# Fitting a minibinder to a JAB domain-containing protein

This site asks a binder to do two kinds of chemistry at once: satisfy the backbone hydrogen bonds of an exposed strand edge, and cover greasy patches bordered by charged side chains. The target is a JAB domain-containing protein from the TACK group of archaea, and the binder has 89 residues. Every structure and effect here comes from a model's assessment of the interface, with nothing measured.

Target: MKVSMGRMLLEAMLGLAREQHPHEVVLLLRGRTKGDTVRVEDFLVPPLAVGGSGFAEFPLHMLPIDFSIVGTAHSHPSGVLRPSVGDLNHFYGRIMILLAHPYTLTKAAAFNARGERLPIEVRD

Starting binder: RRAAARFAIFIRVRLEGGRLRIELVYYDPDGDLVVNPRTVPAGAPITDAELRRVRELQRERKREARRRGRRAFDFESVFLWLFRFARDR

Predicted starting complex, target first:
């Protein structure tokens, strides 16, 4: 399984994470799956209600069913580019993208529900 | 289907024609995304009406969070940053 997305979309995600640093961002990824490729076409910034920490709780159980949701993305201000056990326990959709400080293109990684890294094909 | 989810406003960022589009959207009862009545065109300056709408949404979120003893996420700041980022590309 691999992930495909446009460069400008990925840059927007990394830029937002950088702007919010050290507060965490949480995003919903939308797109479609065709064969073994998950194509990310857009993302949503959810309407979050959080304390001053910046970490968002997203009430996924309150959404209508949206079959276009393929996964989530969230930032790691620590710079750790691997999912925690907590990340995997809260895995949603088909993929999880981590965006790690300092939020350059090489600091974005995708994972499946088992915590195995997936290739990201960045399209120009 | 929950009525609260239908009125929750998300910021949608998508690629169209090589440019980023920043939209305010909500889920309808069927789970489809509906663009808020005013769509922000790619590359166009934010209008006074769009800015007022974003500020109104922020105030509503602040009031709701305060009633629950919480603080609202800075929705307006995120929207304006995304809009500016998209315009400069």
């Amino acid at each position: 399984m691999k992930v495909s997305m446009g460069r400008m979309l990925l840059e927007a995600m990394l830029g937002l994470a950088r702007e919010q640093h050290p507060h965490e961002v949480v995003l919903l990824l939308r797109g479609r799956t065709k064969g073994d490729t998950v194509r990310v076409e857009d993302f949503l910034v959810p309407p979050l209600a959080v304390g001053g920490s910046g970490f968002a709780e997203f009430p996924l159980h309150m959404l209508p069913i949206d079959f276009s949701i393929v996964g989530t993305a969230h930032s790691h201000p620590s710079g750790v580019l691997r999912p925690s056990v907590g990340d995997l326990n809260h895995f949603y959709g088909r993929i999880m993208i981590l965006l790690a400080h300092p939020y350059t293109l090489t600091k974005a990684a995708a994972f499946n529900a088992r915590g195995e890294r997936l290739p990201i094909e960045v399209r120009d | 289907r929950r009525a609260a989810a239908r009125f929750a406003i998300f910021i949608r960022v998508r690629l169209e024609g090589g440019r980023l589009r920043i939209e305010l959207v909500y889920y309808d009862p069927d789970g489809d995304l509906v663009v808020n009545p005013r769509t922000v065109p790619a590359g166009a300056p934010i209008t006074d009406a769009e800015l007022r709408r974003v500020r109104e949404l922020q105030r509503e979120r602040k009031r709701e969070a305060r009633r629950r003893g919480r603080r609202a996420f800075d929705f307006e700041s995120v929207f304006l940053w995304l809009f500016r980022f998209a315009r400069d590309r």

At the outset, the binder's first strand pairs with target F43 and V45 through I11 and V13, while its second helix lies against the target helix bearing A12 and L16. Each step makes replacements in the incumbent, the best design so far.

## R2→W and L20→W

This variant is predicted to engage the target less strongly than the incumbent. Loop residue 2 gains a contact with target M62, and W20, on the second strand, adds target A12 to M8 and L9. However, binder Y27 loses its hydrogen bond to target D66, so the extra bulk may disturb the fit elsewhere.

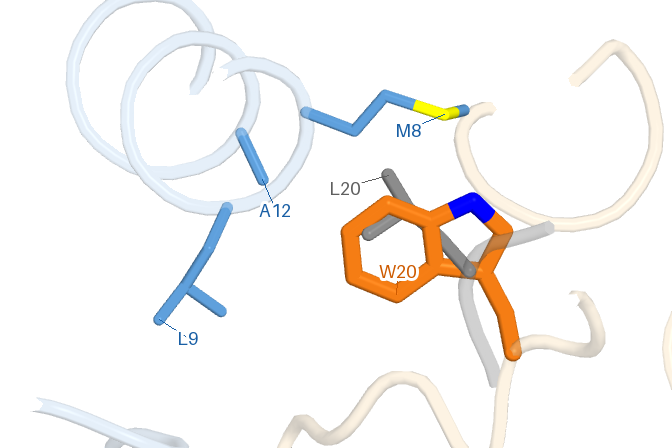
L20→W beside target M8, L9 and A12, with the old side chain gray, the new one orange and target residues blue. Dashes in these pictures mark polar contacts in a single prediction; the text follows the consensus of the predictions, so the two can differ.

## V78→M and L82→N

In silico, affinity declines sharply. Both positions are on the second helix, where V78 rests against target L16 and L82 grazes L16 and V45. The model cannot place the variant reliably, so its contacts are unknown. A longer side chain at 78 or a polar amide at 82 could spoil this hydrophobic seam.

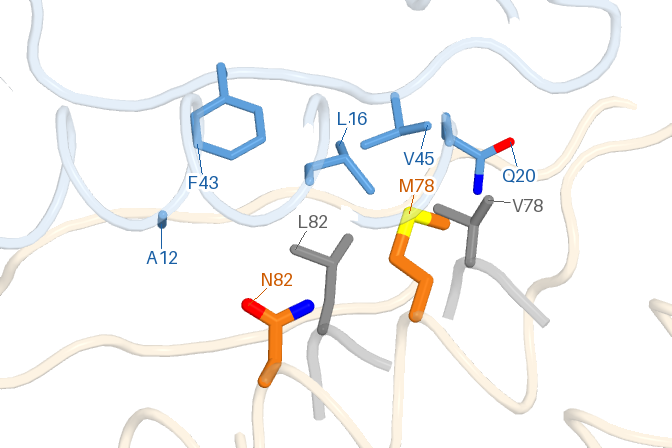
V78→M and L82→N near target L16, Q20 and V45.

## F10→L and R61→S

With these replacements, predicted affinity stays about where it was. On the first strand, L10 keeps target L44, P46 and P47 and adds V45, but loses F58 and L63. On the first helix, R61 only skims target P47, whereas serine hydrogen-bonds to its backbone. The changes may offset each other.

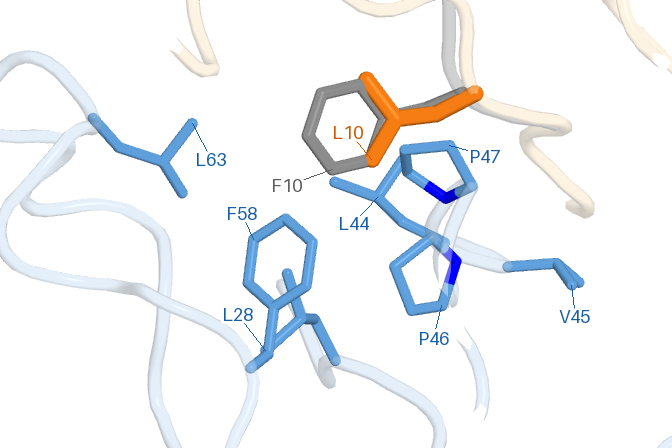
F10→L among target L44, P46, P47, F58 and L63.

## R12→E and R70→I

By the model's reckoning, this is a weaker binder than the incumbent. Strand residue R12 forms a salt bridge with target D42 while sitting near R30. Glutamate pairs with R30 but faces D42, exchanging one repulsion for another. Loop residue I70 meets target V50, while binder Y27 loses L44 and D66.

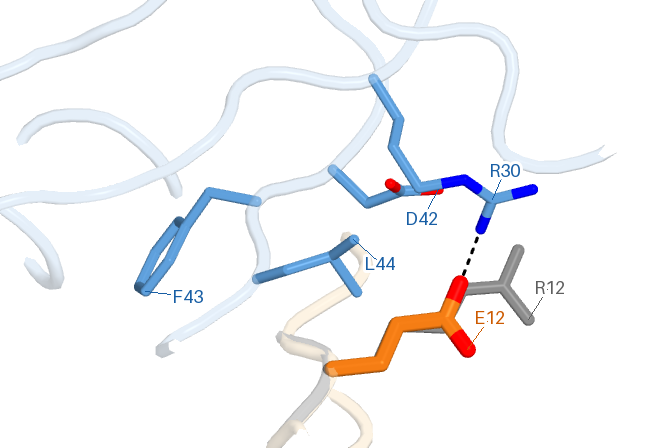
R12→E beside target R30, D42 and L44.

## R61→Q and R70→K

Computed affinity roughly holds as a result of this pair. Q61 makes only glancing contact with target P47 and L48. K70 forms a salt bridge with target E57, which arginine only brushed, but an exposed ion pair may gain little over contact with water.

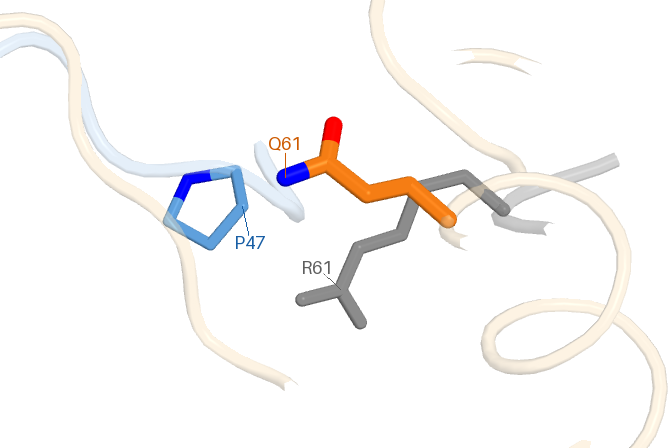
R61→Q next to target P47.

## F10→V and R14→Q

The model has this variant engaging the target less strongly. V10 retains only target P46 and P47, losing L44, F58 and L63, while its strand neighbor Q14 still touches D42. Valine is probably too short for this patch, although the charge removed at 14 could also matter.

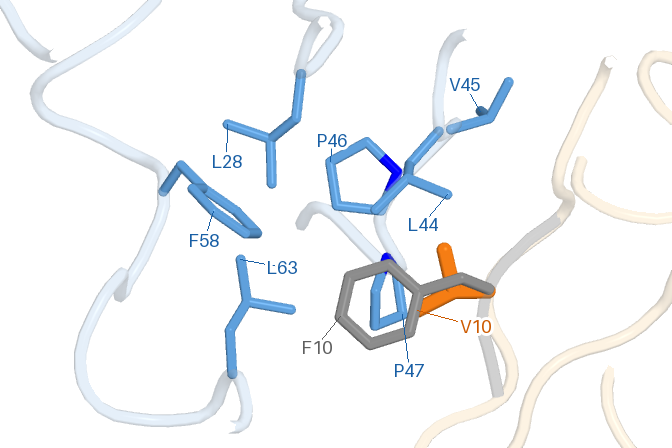
F10→V among target L44, P46, P47, F58 and L63.

## A8→R and R61→L

In silico, affinity improves, and this variant becomes the incumbent. L61 settles against target P47 and L48, and binder F75 also gains P47. Loop residue 8 goes from grazing P47 to having no consistent partner. Leucine on a nonpolar loop is the likelier explanation, though it is not tested alone.

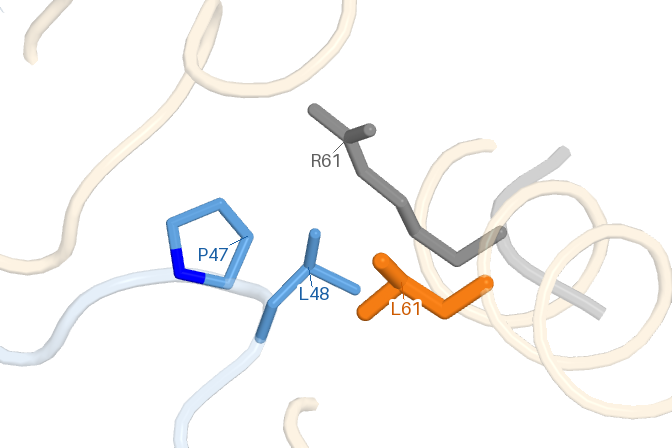
R61→L against target P47 and L48.

## A3→Q, L61→Y and E64→T

With these three, modelled affinity falls. Positions 3 and 64 make no lasting target contact before or after. Y61 loses target L48 and hardly reaches P47, suggesting that a rigid ring fits here less well than leucine.

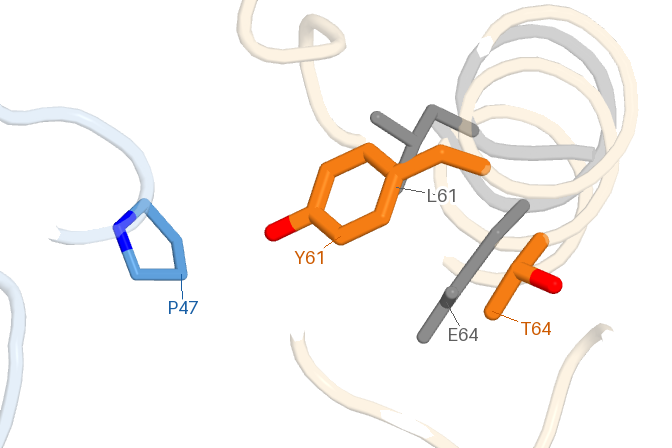
L61→Y and E64→T with target P47, the old binder laid onto the new pose.

## F10→L and Y27→W

The model rates this a weaker binder than the incumbent. L10 gives up target P47 and L63. On the second strand, W27 keeps target P64 and gains L63, but loses L44 and tyrosine's hydrogen bond to D66. Since L10 was tolerated alongside S61, suspicion leans toward position 27.

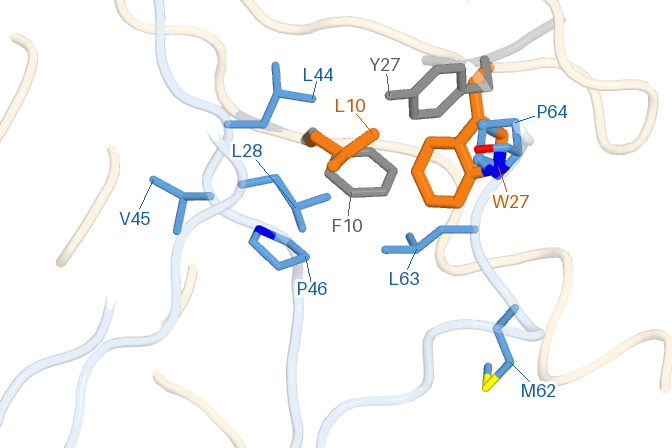
F10→L and Y27→W near target L44, P46, L63 and P64.

## F7→G, K62→T and V78→A

Predicted affinity increases, and all three replacements are carried forward. Positions 7 and 62 stay clear of the target. A78 sheds most of valine's contact with target L16, Q20 and V45, yet binder S77 gains a hydrogen bond to Q20, R70 bonds to the G51 backbone, and R71 meets H23. A smaller residue may let this region sit closer, but its share is not isolated.

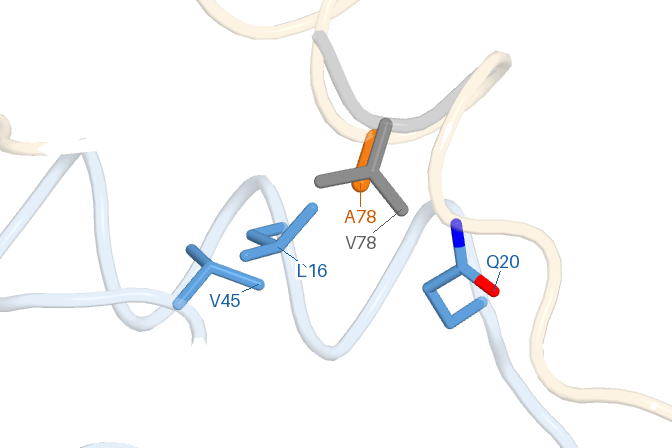
V78→A facing target L16, Q20 and V45.

## I9→A, Y27→F and R89→N

This variant is expected to engage the target less strongly than the incumbent. Loop residue 9 remains marginal, and residue 89 still touches target M8. F27 keeps target P64 and gains L63 and F67, but loses L44 and has no hydroxyl to offer D66. As with tryptophan, that missing hydrogen bond is a plausible cost.

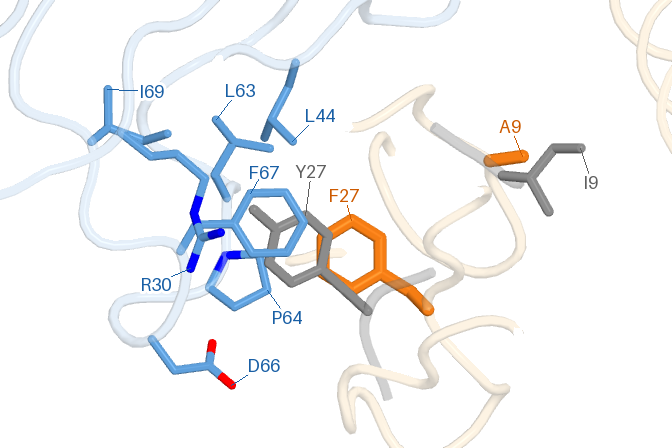
Y27→F and I9→A, with target L44, L63, P64, D66 and F67.

## R2→S, R68→H and W81→L

In silico, affinity drops far below the incumbent's. S2 loses target I65, and H68 loses a faint contact with V50. On the second helix, L81 still touches target G15, L16 and E19, but cannot hydrogen-bond to E19. Glycine leaves a flat spot on a helix, which leucine probably covers less well than a ring.

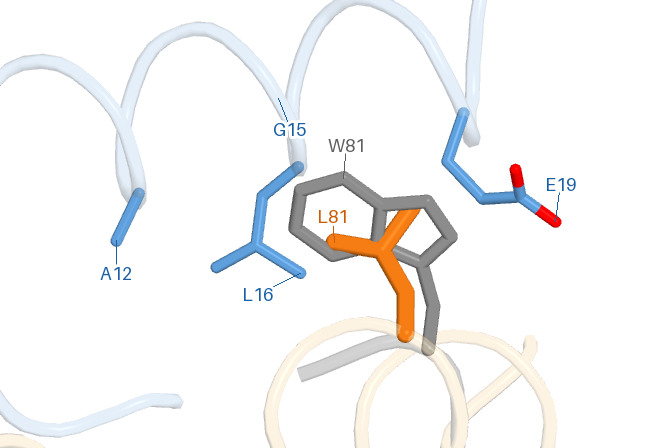
W81→L over target G15, L16 and E19.

## F10→W and I46→P

With this pair, computed affinity rises, giving a new incumbent. W10 keeps target L44, P46 and P47 and extends to L28 and P64, although binder R12 loses its salt bridge to D42. Binder position 46 is in a loop and contacts the target in neither form. The broader ring probably helps, though proline could contribute by stiffening that loop.

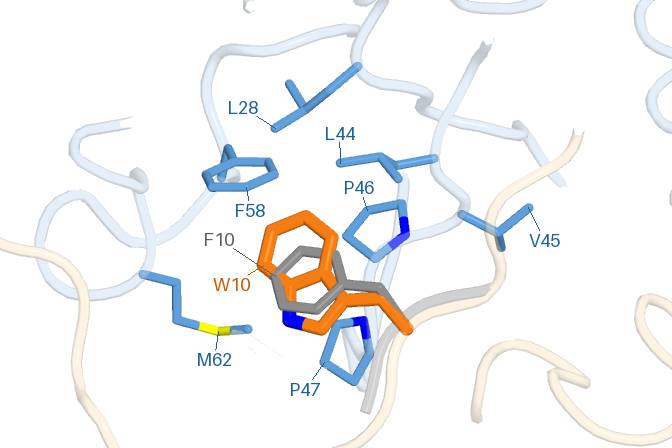
F10→W among target L28, L44, P46 and P47.

## V13→F, R14→H and L61→M

By the model's reckoning, this is a much weaker binder. F13 keeps the backbone bond to target F43 and adds L9 and A12, while H14 and M61 retain their predecessors' partners. Binder L15 loses target M8 and L20 loses L9, hinting that phenylalanine wedges its neighbors away.

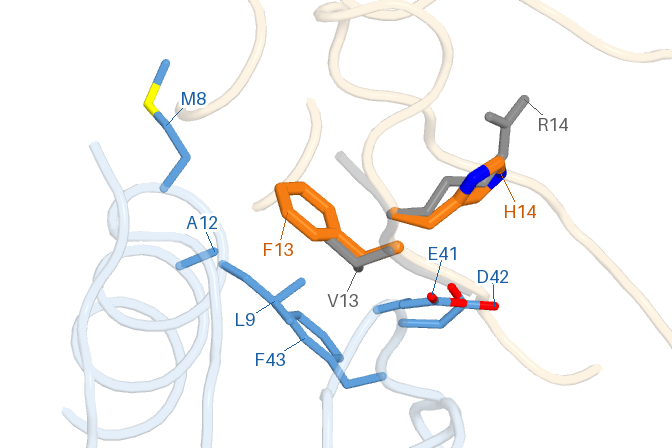
V13→F and R14→H near target L9, A12, D42 and F43.

## V13→I and A78→W

Modelled affinity decreases steeply as a result of these replacements. I13 has the same contacts with target F43 as valine. W78 presses against target L16 and V45, while binder R70 loses G51 and E57, and F75 loses V45. Crowding at 78 would also fit the earlier methionine and alanine results.

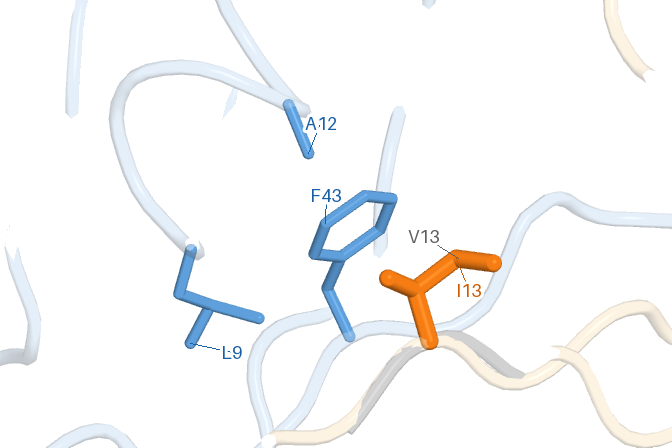
V13→I beside target L9, A12 and F43.

## L20→K, F75→I and L82→A

The prediction is that this variant engages the target far less strongly. K20 loses target L9. On the second helix, I75 only brushes target V45, P46 and P47, where phenylalanine sat snugly, and A82 no longer reaches L16. All three remove hydrophobic contact, so the cost cannot be assigned to one.

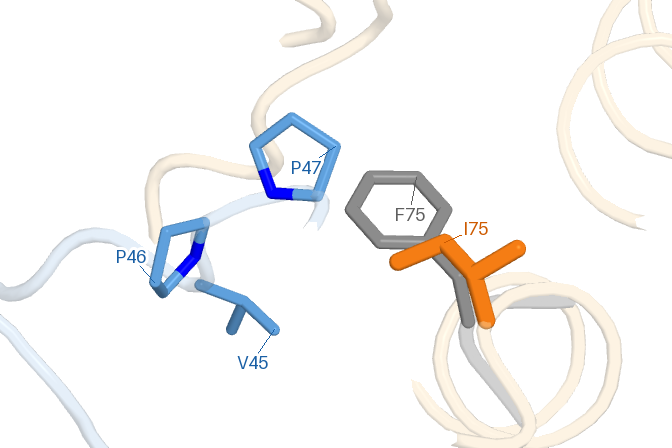
F75→I beside target V45, P46 and P47.

## A3→R and W81→F

In silico, affinity is about on par with the incumbent, which stays. Position 3 remains off the interface. F81 covers target G15, L16 and E19 as tryptophan does, and binder R84 gains a salt bridge to E19. Tryptophan already lacks its E19 hydrogen bond in this incumbent, so an aromatic face may be enough.

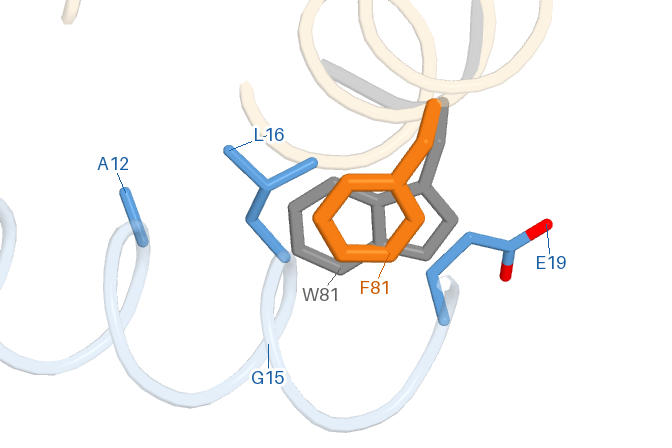
W81→F over target G15, L16 and E19.

## What this target wants

The best design carries F7→G, A8→R, F10→W, I46→P, R61→L, K62→T and V78→A. It is predicted to bind far better than the start, with a confidently modelled interface.

Final binder: RRAAARGRIWIRVRLEGGRLRIELVYYDPDGDLVVNPRTVPAGAPPTDAELRRVRELQRELTREARRRGRRAFDFESAFLWLFRFARDR

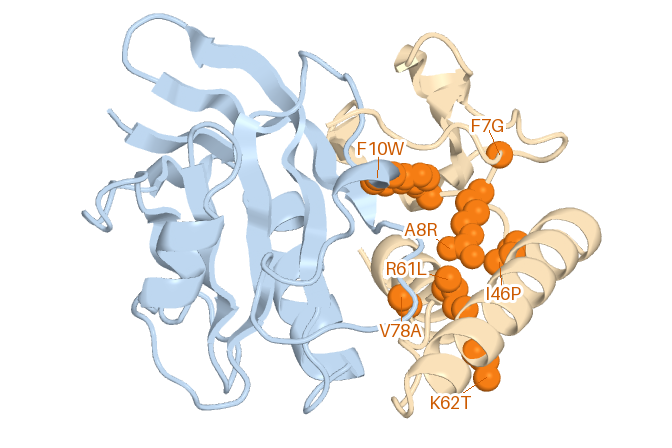
The final complex, with the target pale blue, the binder pale orange and side chains that differ from the start as orange spheres.

Most replacements travel together, so preferences at single positions are inferences. The predictions favor keeping binder I11 and V13 paired with target V45 and F43, alongside a large aromatic at 10 over target L44, P46 and P47. Binder L61 and F75 supply further nonpolar cover around target P47, and Y27 offers its hydroxyl to D66.

Along the target helix, they favor leucine at binder positions 20 and 82, a small residue at 78, and an aromatic at 81 over target G15. They argue against added bulk at 13, 20 or 78, stripping hydrophobic contact from the second helix, and counting on a new salt bridge to improve the design.